# Mutating a three-helix minibinder against an HTH domain: what each change did

The target is a DNA binding HTH domain-containing protein from Planctomycetota; the sequence may be just one domain of it. Helix-turn-helix domains typically use one helix to read DNA.

Target sequence: MHHNEPNLPTTTHEGLDLPDVPAEHSPLPRAAWQQGLEQEVLWLLTQKVSSIREEIYDRVDEILLRTTLEATGGNISQASHRLGISRPTLRSRLRQLKIEMPTS

The binder is an 84-residue helical minibinder, and this was the first working design:

Starting design: SVEEQSEALAAEAYRRARNAEEFRRLFYAATLELGTRILRRSSSERAIRQVELALIIFIGFVAYGRGLFAERDRRARRSGRRPQ

Folding the sequences together gives this model.
């Protein structure tokens, strides 16, 4: 979460439904996540972040690493293998993102 | 598909949430559960990419949902049909 202001004139007209939307009562149309992603990238362009690419990837990695550790029962060796990175790289990334490590 | 599952999770979280922060929290938890299930059911490299897609979708829906809740609050204040 990078201090997005929830302030803005949203795309407002996205209140409701594309006809084949999976949501029963929800105004989350099929393309809504793509529109949201575009809004987030445009917002980041107005911010003084050093790298938009790194900002997005850090958010993805935080969740991906947590999910992979959960799926492998906290097994660092299995997680690193599934992720296609070395164990030292995984440990360094976990530390950088402040993700709680399994016991050493 | 992962896209369809993520959309359904977002829709349910939106229905239950009273504000954008609660929406993000509920949807985050659901997305983690989905990702964990994907990775436990398959050891393929494709499973990692499916989880990555779910996470991109999560980021997008959270941003979109912030706008929906903001507009909903703005309409409620203007309509006068709801107590302040």
């Amino acid at each position: 979460m990078h201090h997005n202001e929830p302030n803005l004139p949203t795309t407002t007209h996205e209140g409701l439904d594309l006809p084949d939307v999976p949501a029963e009562h929800s105004p989350l149309p099929r393309a809504a996540w793509q529109q949201g992603l575009e809004q987030e990238v445009l917002w980041l362009l107005t911010q003084k972040v050093s790298s938009i690419r790194e900002e997005i990837y850090d958010r993805v990695d935080e969740i991906l690493l947590r999910t992979t550790l959960e799926a492998t029962g906290g097994n660092i060796s299995q997680a690193s293998h599934r992720l296609g990175i070395s164990r030292p790289t995984l440990r360094s990334r976990l530390r950088q993102l402040k993700i709680e490590m399994p016991t050493s | 598909s992962v896209e369809e599952q993520s959309e359904a999770l977002a829709a349910e979280a939106y229905r239950r949430a009273r504000n954008a922060e609660e929406f993000r929290r509920l949807f985050y938890a659901a997305t983690l559960e989905l990702g964990t299930r994907i990775l436990r059911r398959s050891s393929s490299e494709r499973a990692i990419r499916q989880v990555e897609l779910a996470l991109i979708i999560f980021i997008g829906f959270v941003a979109y949902g912030r706008g929906l809740f903001a507009e909903r609050d703005r309409r409620a204040r203007r309509s006068g049909r709801r107590p302040q």

Every structure here is a computed model, and whether each mutation strengthened or weakened binding was likewise predicted by computation, never checked by a measurement.

In the starting model, binder helix 3 supplied most of the interface. Its Leu55 sat among the target's Val60, Ile63 and Leu64, while Phe61 lay against the target's Leu28, Ala32 and Trp33. Nearby, Tyr64 covered Leu28, Pro29, Ala32 and Gln35, and Arg66 formed a salt bridge with Glu40. Helix 2 held a second patch: Leu39 rested on the target's Thr67, Thr68 and Ala71, its backbone hydrogen-bonded to Arg82, and Arg40 paired with Glu70. From helix 1, Tyr14 reached Pro27 and Leu28.

Each candidate below was compared with the working design of that moment.

## Leucine 39 to valine

Leucine 39 to valine was annotated as affinity-lowering, a plain drop in predicted binding, so the working design stayed as it was. Leu39, on helix 2, had covered the target's Thr67, Thr68 and Ala71. Val39 kept Ala71 and the backbone hydrogen bond to Arg82 but lost both threonines. Binder Arg40 also lost its hydrogen bond to the backbone of Glu70, while Glu52 gained contact with Val60. The likely reason is size: valine is shorter and covers less surface.

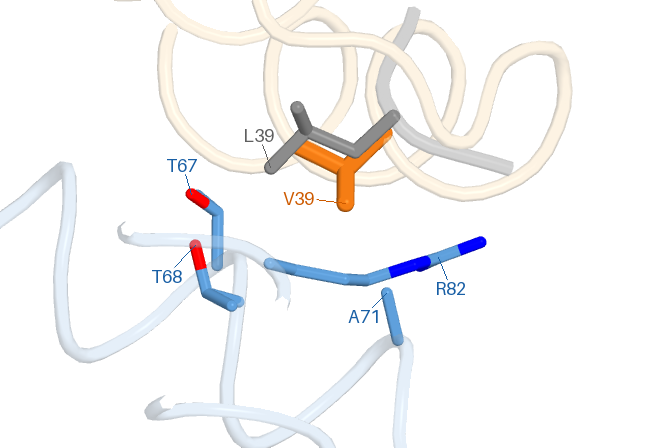
Leucine 39 to valine, with the old side chain in gray, the new one in orange and the target's Thr67, Thr68, Ala71 and Arg82 in blue. Here and below, any dashes link polar atoms that lie close in one sampled model; the description keeps to bonds found in a majority of the models.

## Isoleucine 59 to leucine

The annotation for this binder was that isoleucine 59 to leucine makes it bind the target about the same, again as a prediction. The mutation was not kept. Residue 59 is on helix 3, where isoleucine lay against the target's Arg59, and leucine did likewise. The two side chains are equally greasy and have the same number of atoms, which probably explains why so little changed.

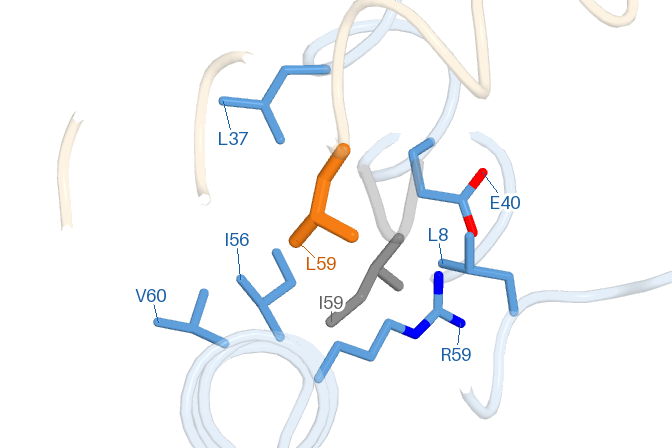
Isoleucine 59 to leucine, shown with the target's Leu8, Leu37, Glu40, Ile56, Arg59 and Val60.

## Alanine 70 to aspartate

Binding was evaluated computationally for alanine 70 to aspartate, which neither helped nor hurt to any clear degree. The working design was left alone. This position is near the end of helix 3, and neither Ala70 nor Asp70 held a steady contact with the target. A new negative charge with no settled partner would be expected to matter little.

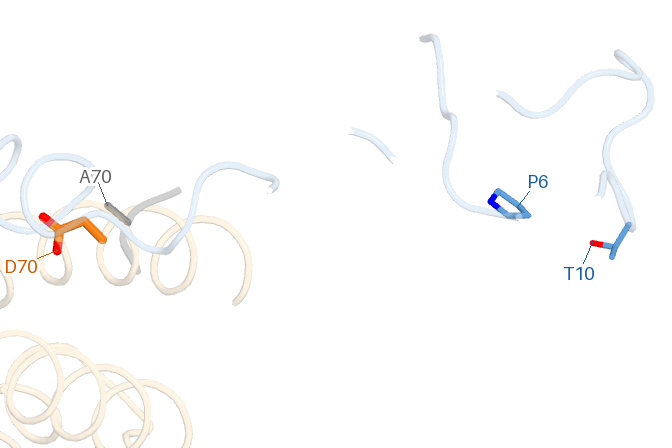
Alanine 70 to aspartate, shown with the target's Pro6 and Thr10.

## Tyrosine 28 to asparagine

What tyrosine 28 to asparagine produced, where the target is concerned, was essentially unaltered predicted binding, and it was not carried forward. Tyr28, on helix 2, had rested on the target's Ile63; the smaller, polar Asn28 only grazed it. Elsewhere, Tyr14 lost Leu28 and Thr36 lost Glu70. Since the prediction held steady through all this, the tyrosine's contact with Ile63 was probably not worth much.

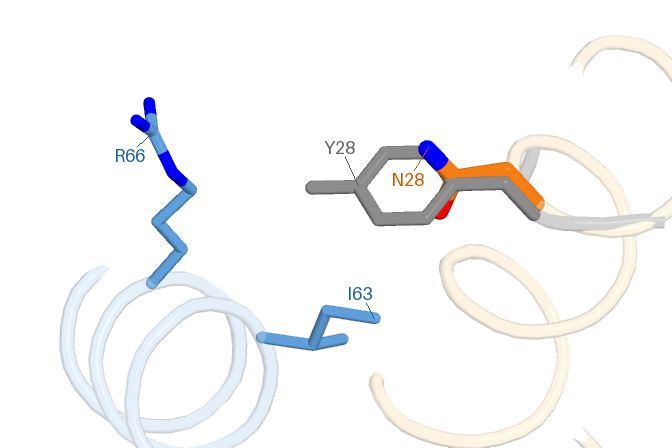
Tyrosine 28 to asparagine, shown with the target's Ile63 and Arg66.

## Serine 44 to asparagine with glycine 67 to isoleucine

The complex carrying serine 44 to asparagine and glycine 67 to isoleucine was predicted to bind about as tightly as the working design, which therefore stood. Ser44, in a loop, had only a marginal contact with the target's Arg82, and Asn44 did no better. On helix 3, Gly67 had no steady contact, whereas Ile67 reached the target's Gln39. A greasy side chain against a polar one may be a weak gain, but the pair was tested together, so neither effect can be read alone.

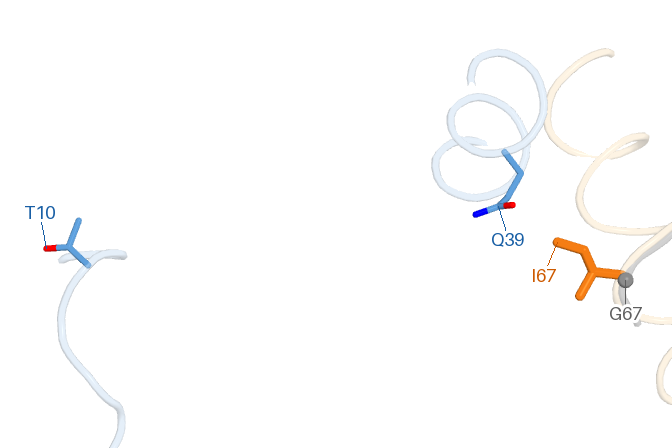
Glycine 67 to isoleucine, shown with the target's Thr10 and Gln39.

## Arginine 24 to lysine with phenylalanine 61 to tyrosine

Our model suggested that arginine 24 to lysine plus phenylalanine 61 to tyrosine does not noticeably affect recognition of the target, and the pair was set aside. Residue 24, on helix 2, had no steady target contact before or after. On helix 3, Tyr61 kept Phe61's contacts with the target's Leu28, Ala32 and Trp33 and added a hydrogen bond to the backbone of Pro29. Binder Tyr64 meanwhile lost Gln35. That loss may have offset the new bond, though the contacts can't settle it.

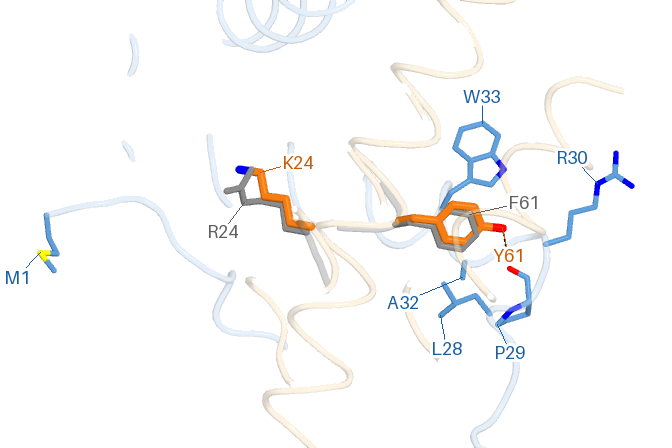
Arginine 24 to lysine and phenylalanine 61 to tyrosine, shown with the target's Met1, Leu28, Pro29, Arg30, Ala32 and Trp33.

## Leucine 32 to glutamine

Leucine 32 to glutamine was annotated as affinity-enhancing, a plain predicted gain, and it became part of the working design. Leu32, on helix 2, had touched the target's Ile63 and Thr67 only lightly. Gln32 was no more than lightly placed either, but it also came near Arg66. A polar side chain probably suits the polar Arg66 and Thr67 better than leucine does. The contacts don't account for the whole gain, since Tyr14 lost Leu28 and Thr36 lost Glu70.

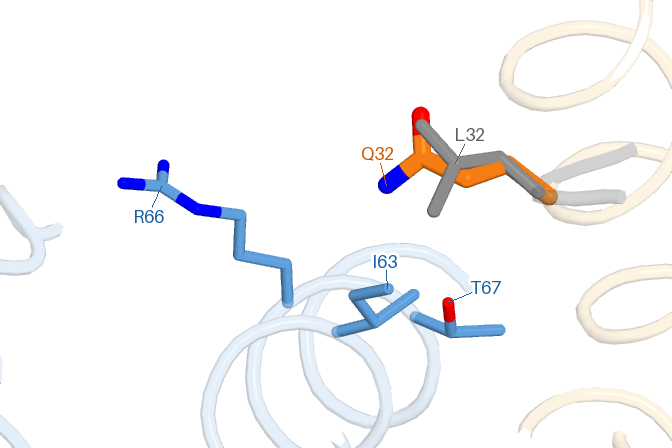
Leucine 32 to glutamine, shown with the target's Ile63, Arg66 and Thr67.

## Leucine 39 to arginine

The annotation here was that leucine 39 to arginine makes the binder bind the target far worse, by prediction, so it was dropped. Arg39 gave up leucine's contacts with the target's Thr67, Thr68 and Ala71, along with the backbone hydrogen bond to Arg82. It also placed one positive charge close to another, that of Arg82. Nearby, Arg40 lost its hydrogen bond to the backbone of Glu70 and its contact with Ala71, and Ser42 lost its own backbone bond to Arg82. Repulsion between like charges is the likeliest cause.

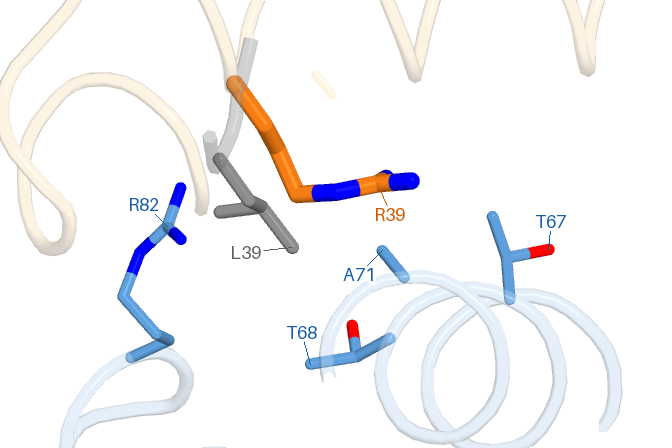
Leucine 39 to arginine, shown with the target's Thr67, Thr68, Ala71 and Arg82.

## Tyrosine 64 to leucine

Binding was evaluated by the same computation for tyrosine 64 to leucine, which neither helped nor hurt appreciably. It was not adopted. On helix 3, Tyr64 had spread over the target's Leu28, Pro29, Ala32 and Gln35, while the smaller Leu64 kept only Ala32. Losing three contacts at little predicted cost suggests that the tyrosine's broad coverage was worth less than it looked.

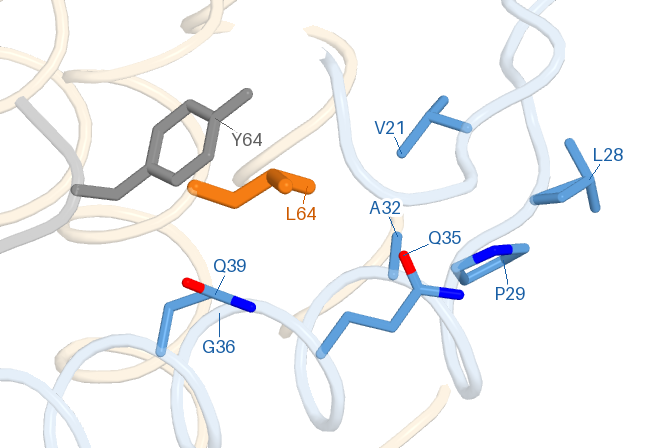
Tyrosine 64 to leucine, shown with the target's Val21, Leu28, Pro29, Ala32, Gln35, Gly36 and Gln39.

## Glutamate 3 to phenylalanine

What glutamate 3 to phenylalanine produced, where the target is concerned, was again roughly unaltered predicted binding, and the working design kept its glutamate. Glu3, on helix 1, had both hydrogen-bonded to the target's Trp33 and lain against it. Phe3 lost the hydrogen bond but stayed against the tryptophan, as one aromatic ring beside another plausibly would. The modelled pose also shifted, so a one-to-one comparison of contacts is shaky.

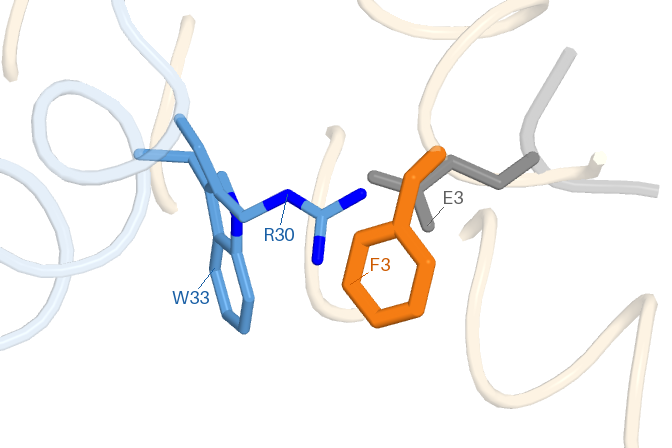
Glutamate 3 to phenylalanine, shown with the target's Arg30 and Trp33.

## Leucine 55 to phenylalanine

The complex with leucine 55 to phenylalanine was predicted to bind far less tightly than the working design, and the mutation was rejected. Leu55, on helix 3, had sat among the target's Val60, Ile63 and Leu64. Phe55 kept the first two and lost Leu64, and Tyr64 of the binder lost Leu28. The bulkier ring probably fits this greasy spot poorly, although the lost contacts alone seem too few to explain so large a drop.

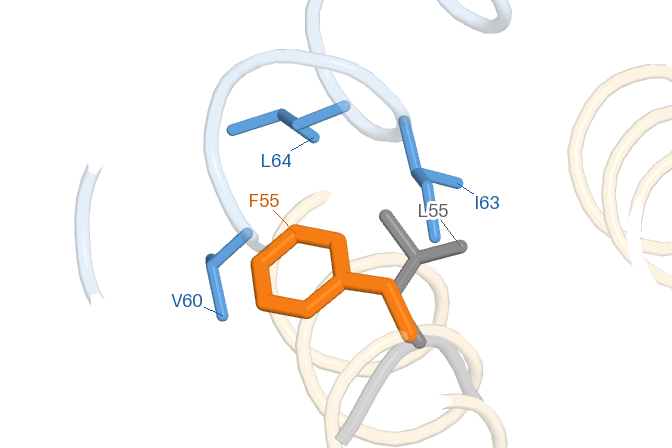
Leucine 55 to phenylalanine, shown with the target's Val60, Ile63 and Leu64.

## Alanine 10 to aspartate

Our model suggested that alanine 10 to aspartate severely hinders recognition of the target, and the working design did not change. Ala10, on helix 1, made only slight contact with the target's Leu28. With Asp10, the prediction no longer settled on a reliable binding pose, so there are no new contacts to interpret. A charged side chain beside a greasy leucine is a plausible culprit.

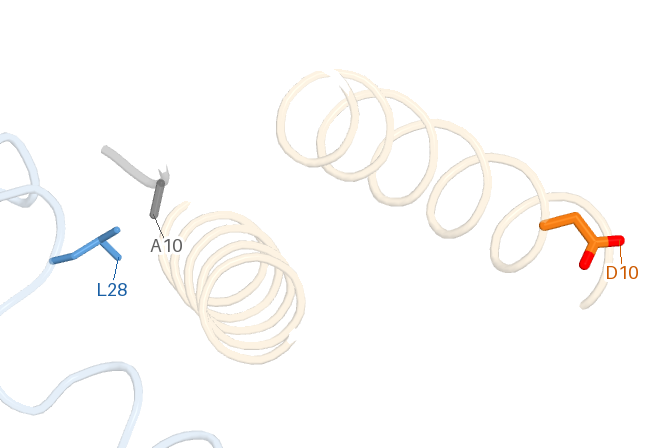
Alanine 10 to aspartate, with the variant laid onto the earlier design's pose beside the target's Leu28.

## Isoleucine 56 to phenylalanine

Isoleucine 56 to phenylalanine was annotated as affinity-enhancing, a plain gain in the prediction, and it joined the working design. The binder's Ile56, on helix 3, had only brushed the target's Trp33, Leu37 and Val60. Phe56 settled firmly against the target's own Ile56, along with Tyr57 and Val60. The larger aromatic side chain probably covers more of this mostly greasy surface.

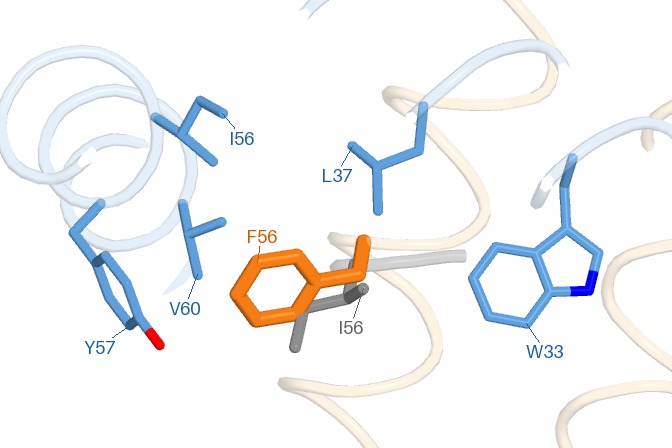
Isoleucine 56 to phenylalanine in the binder, shown with the target's Trp33, Leu37, Ile56, Tyr57 and Val60.

## Glycine 60 to asparagine

The annotation for this candidate was that glycine 60 to asparagine makes it bind the target far worse, as predicted, and it went no further. Gly60, on helix 3, lay close to the target's Ala32, Trp33, Gly36 and Leu37 without gripping any of them. Asn60 left the model without a trustworthy pose. Glycine has no side chain, so there was probably little room here for a larger, polar one.

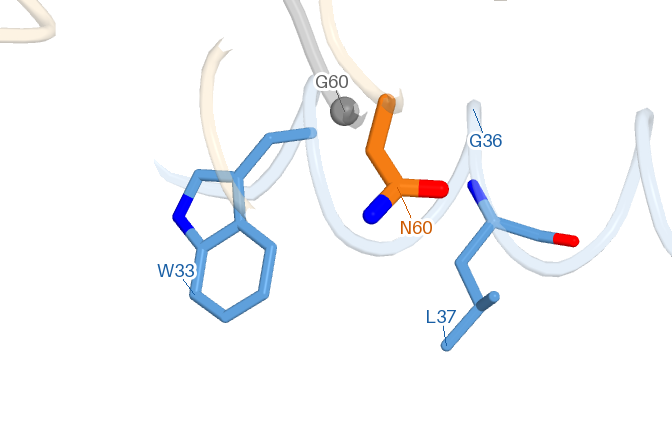
Glycine 60 to asparagine, shown with the target's Trp33, Gly36 and Leu37.

## Alanine 10 to asparagine with leucine 53 to tryptophan

Binding was evaluated in the model for alanine 10 to asparagine together with leucine 53 to tryptophan, which hurt it plainly. The pair was discarded. Asn10 lost alanine's slight touch on the target's Leu28. On helix 3, Trp53 gained a firm contact with Trp33, which Leu53 had merely brushed. Against that, Tyr14 lost Pro27, Phe61 lost Leu28 and Tyr64 lost Gln35. The bulk of tryptophan may have disturbed these neighbors, but the test doesn't separate the two mutations.

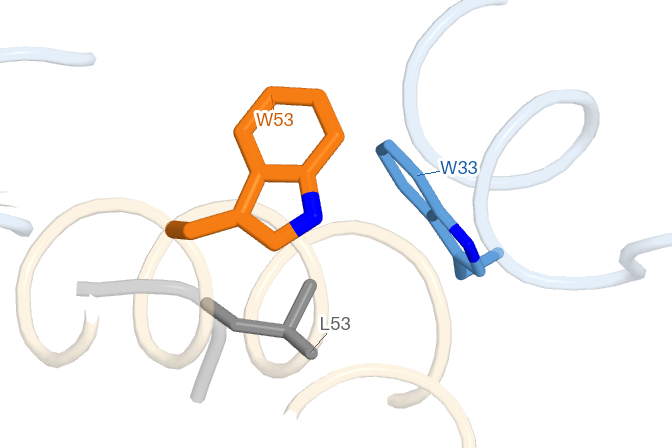
Leucine 53 to tryptophan, shown with the target's Trp33.

## Alanine 11 to arginine with tyrosine 28 to glutamate

What alanine 11 to arginine and tyrosine 28 to glutamate produced together, where the target is concerned, was tighter predicted binding, a plain gain, and both entered the working design. Ala11, on helix 1, had scarcely met the target's Leu28. Arg11 lay along it and hydrogen-bonded to its backbone. Glu28, on helix 2, kept tyrosine's contact with Ile63, and Gln32 firmed up against Thr67. Arginine's length and polarity plausibly helped, but the gain belongs to the pair.

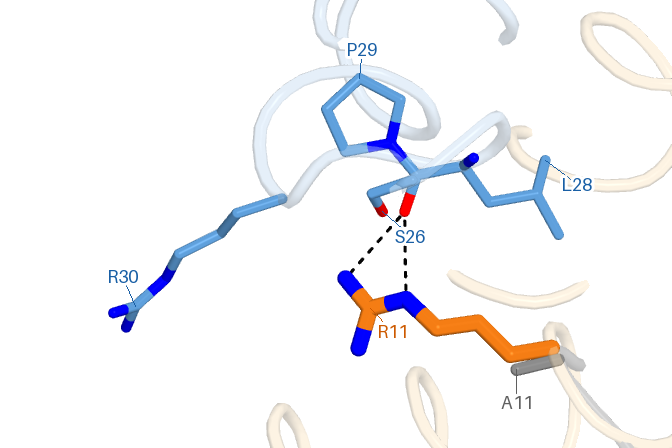
Alanine 11 to arginine, with the old binder laid onto the new pose and the target's Ser26, Leu28, Pro29 and Arg30 drawn.

## Leucine 39 to valine, in the updated working design

The complex with leucine 39 to valine, now made in the updated background, was predicted to bind about as tightly as the working design, which kept its leucine. As before, Val39 lost the target's Thr67 and Thr68 but held Ala71 and the backbone hydrogen bond to Arg82. This time Arg40 kept its bond to the backbone of Glu70, and Ile48 gained Leu83. Those differences may have cushioned the loss of the longer side chain.

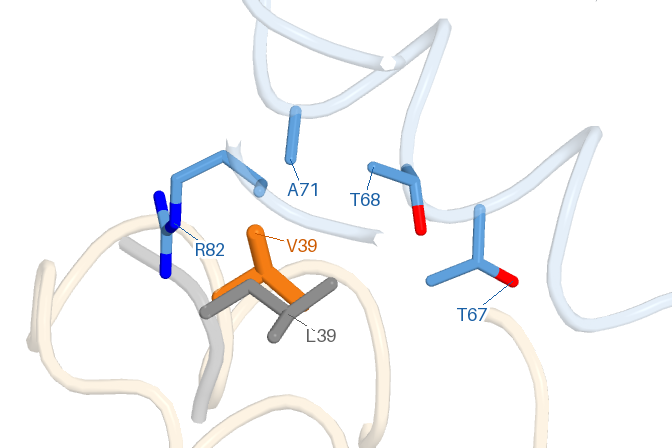
Leucine 39 to valine in the updated design, shown with the target's Thr67, Thr68, Ala71 and Arg82.

## The final design

The best design carried arginine 11, glutamate 28, glutamine 32 and phenylalanine 56, and was predicted to bind far better than the starting one, with a confident modelled interface.

Final design: SVEEQSEALAREAYRRARNAEEFRRLFEAATQELGTRILRRSSSERAIRQVELALFIFIGFVAYGRGLFAERDRRARRSGRRPQ

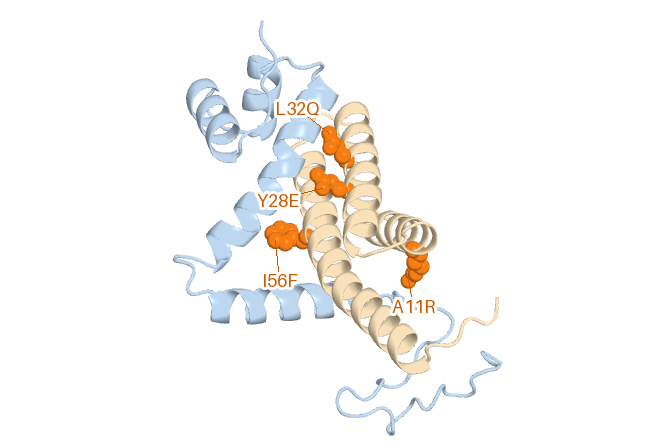
The whole final complex, with the target in pale blue, the binder in pale orange and the side chains that differ from the start as orange spheres.

## What this target wants from a binder

The predictions favor a greasy helix 3 against the target's helices. Position 55 should stay leucine, since phenylalanine was predicted to cost a lot there. Position 56 favors a large aromatic, and position 60 should remain glycine, because asparagine left no reliable pose. At 61, phenylalanine works, and tyrosine looked tolerable in a paired test.

On helix 2, position 39 needs an uncharged, greasy side chain. Leucine is the safe choice; valine ranged from harmful to neutral depending on the background, and arginine beside the target's Arg82 was strongly disfavored. Position 32 favors polar glutamine near Arg66 and Thr67. Position 28 is forgiving: asparagine was neutral, and glutamate was tried only alongside arginine 11.

On helix 1, arginine 11 looks useful next to Leu28, though its share of that joint gain is unknown. Position 10 is best left as alanine: aspartate was heavily disfavored, and asparagine appeared only in a losing pair. Positions 3, 59, 64 and 70 tolerated the single changes tried, so they offer room to adjust other properties.

The broader lesson is that counting contacts is not enough. Tyrosine 64 could shed several at little predicted cost, while one ill-suited side chain at position 10, 39, 55 or 60 was expected to undo much of the binding.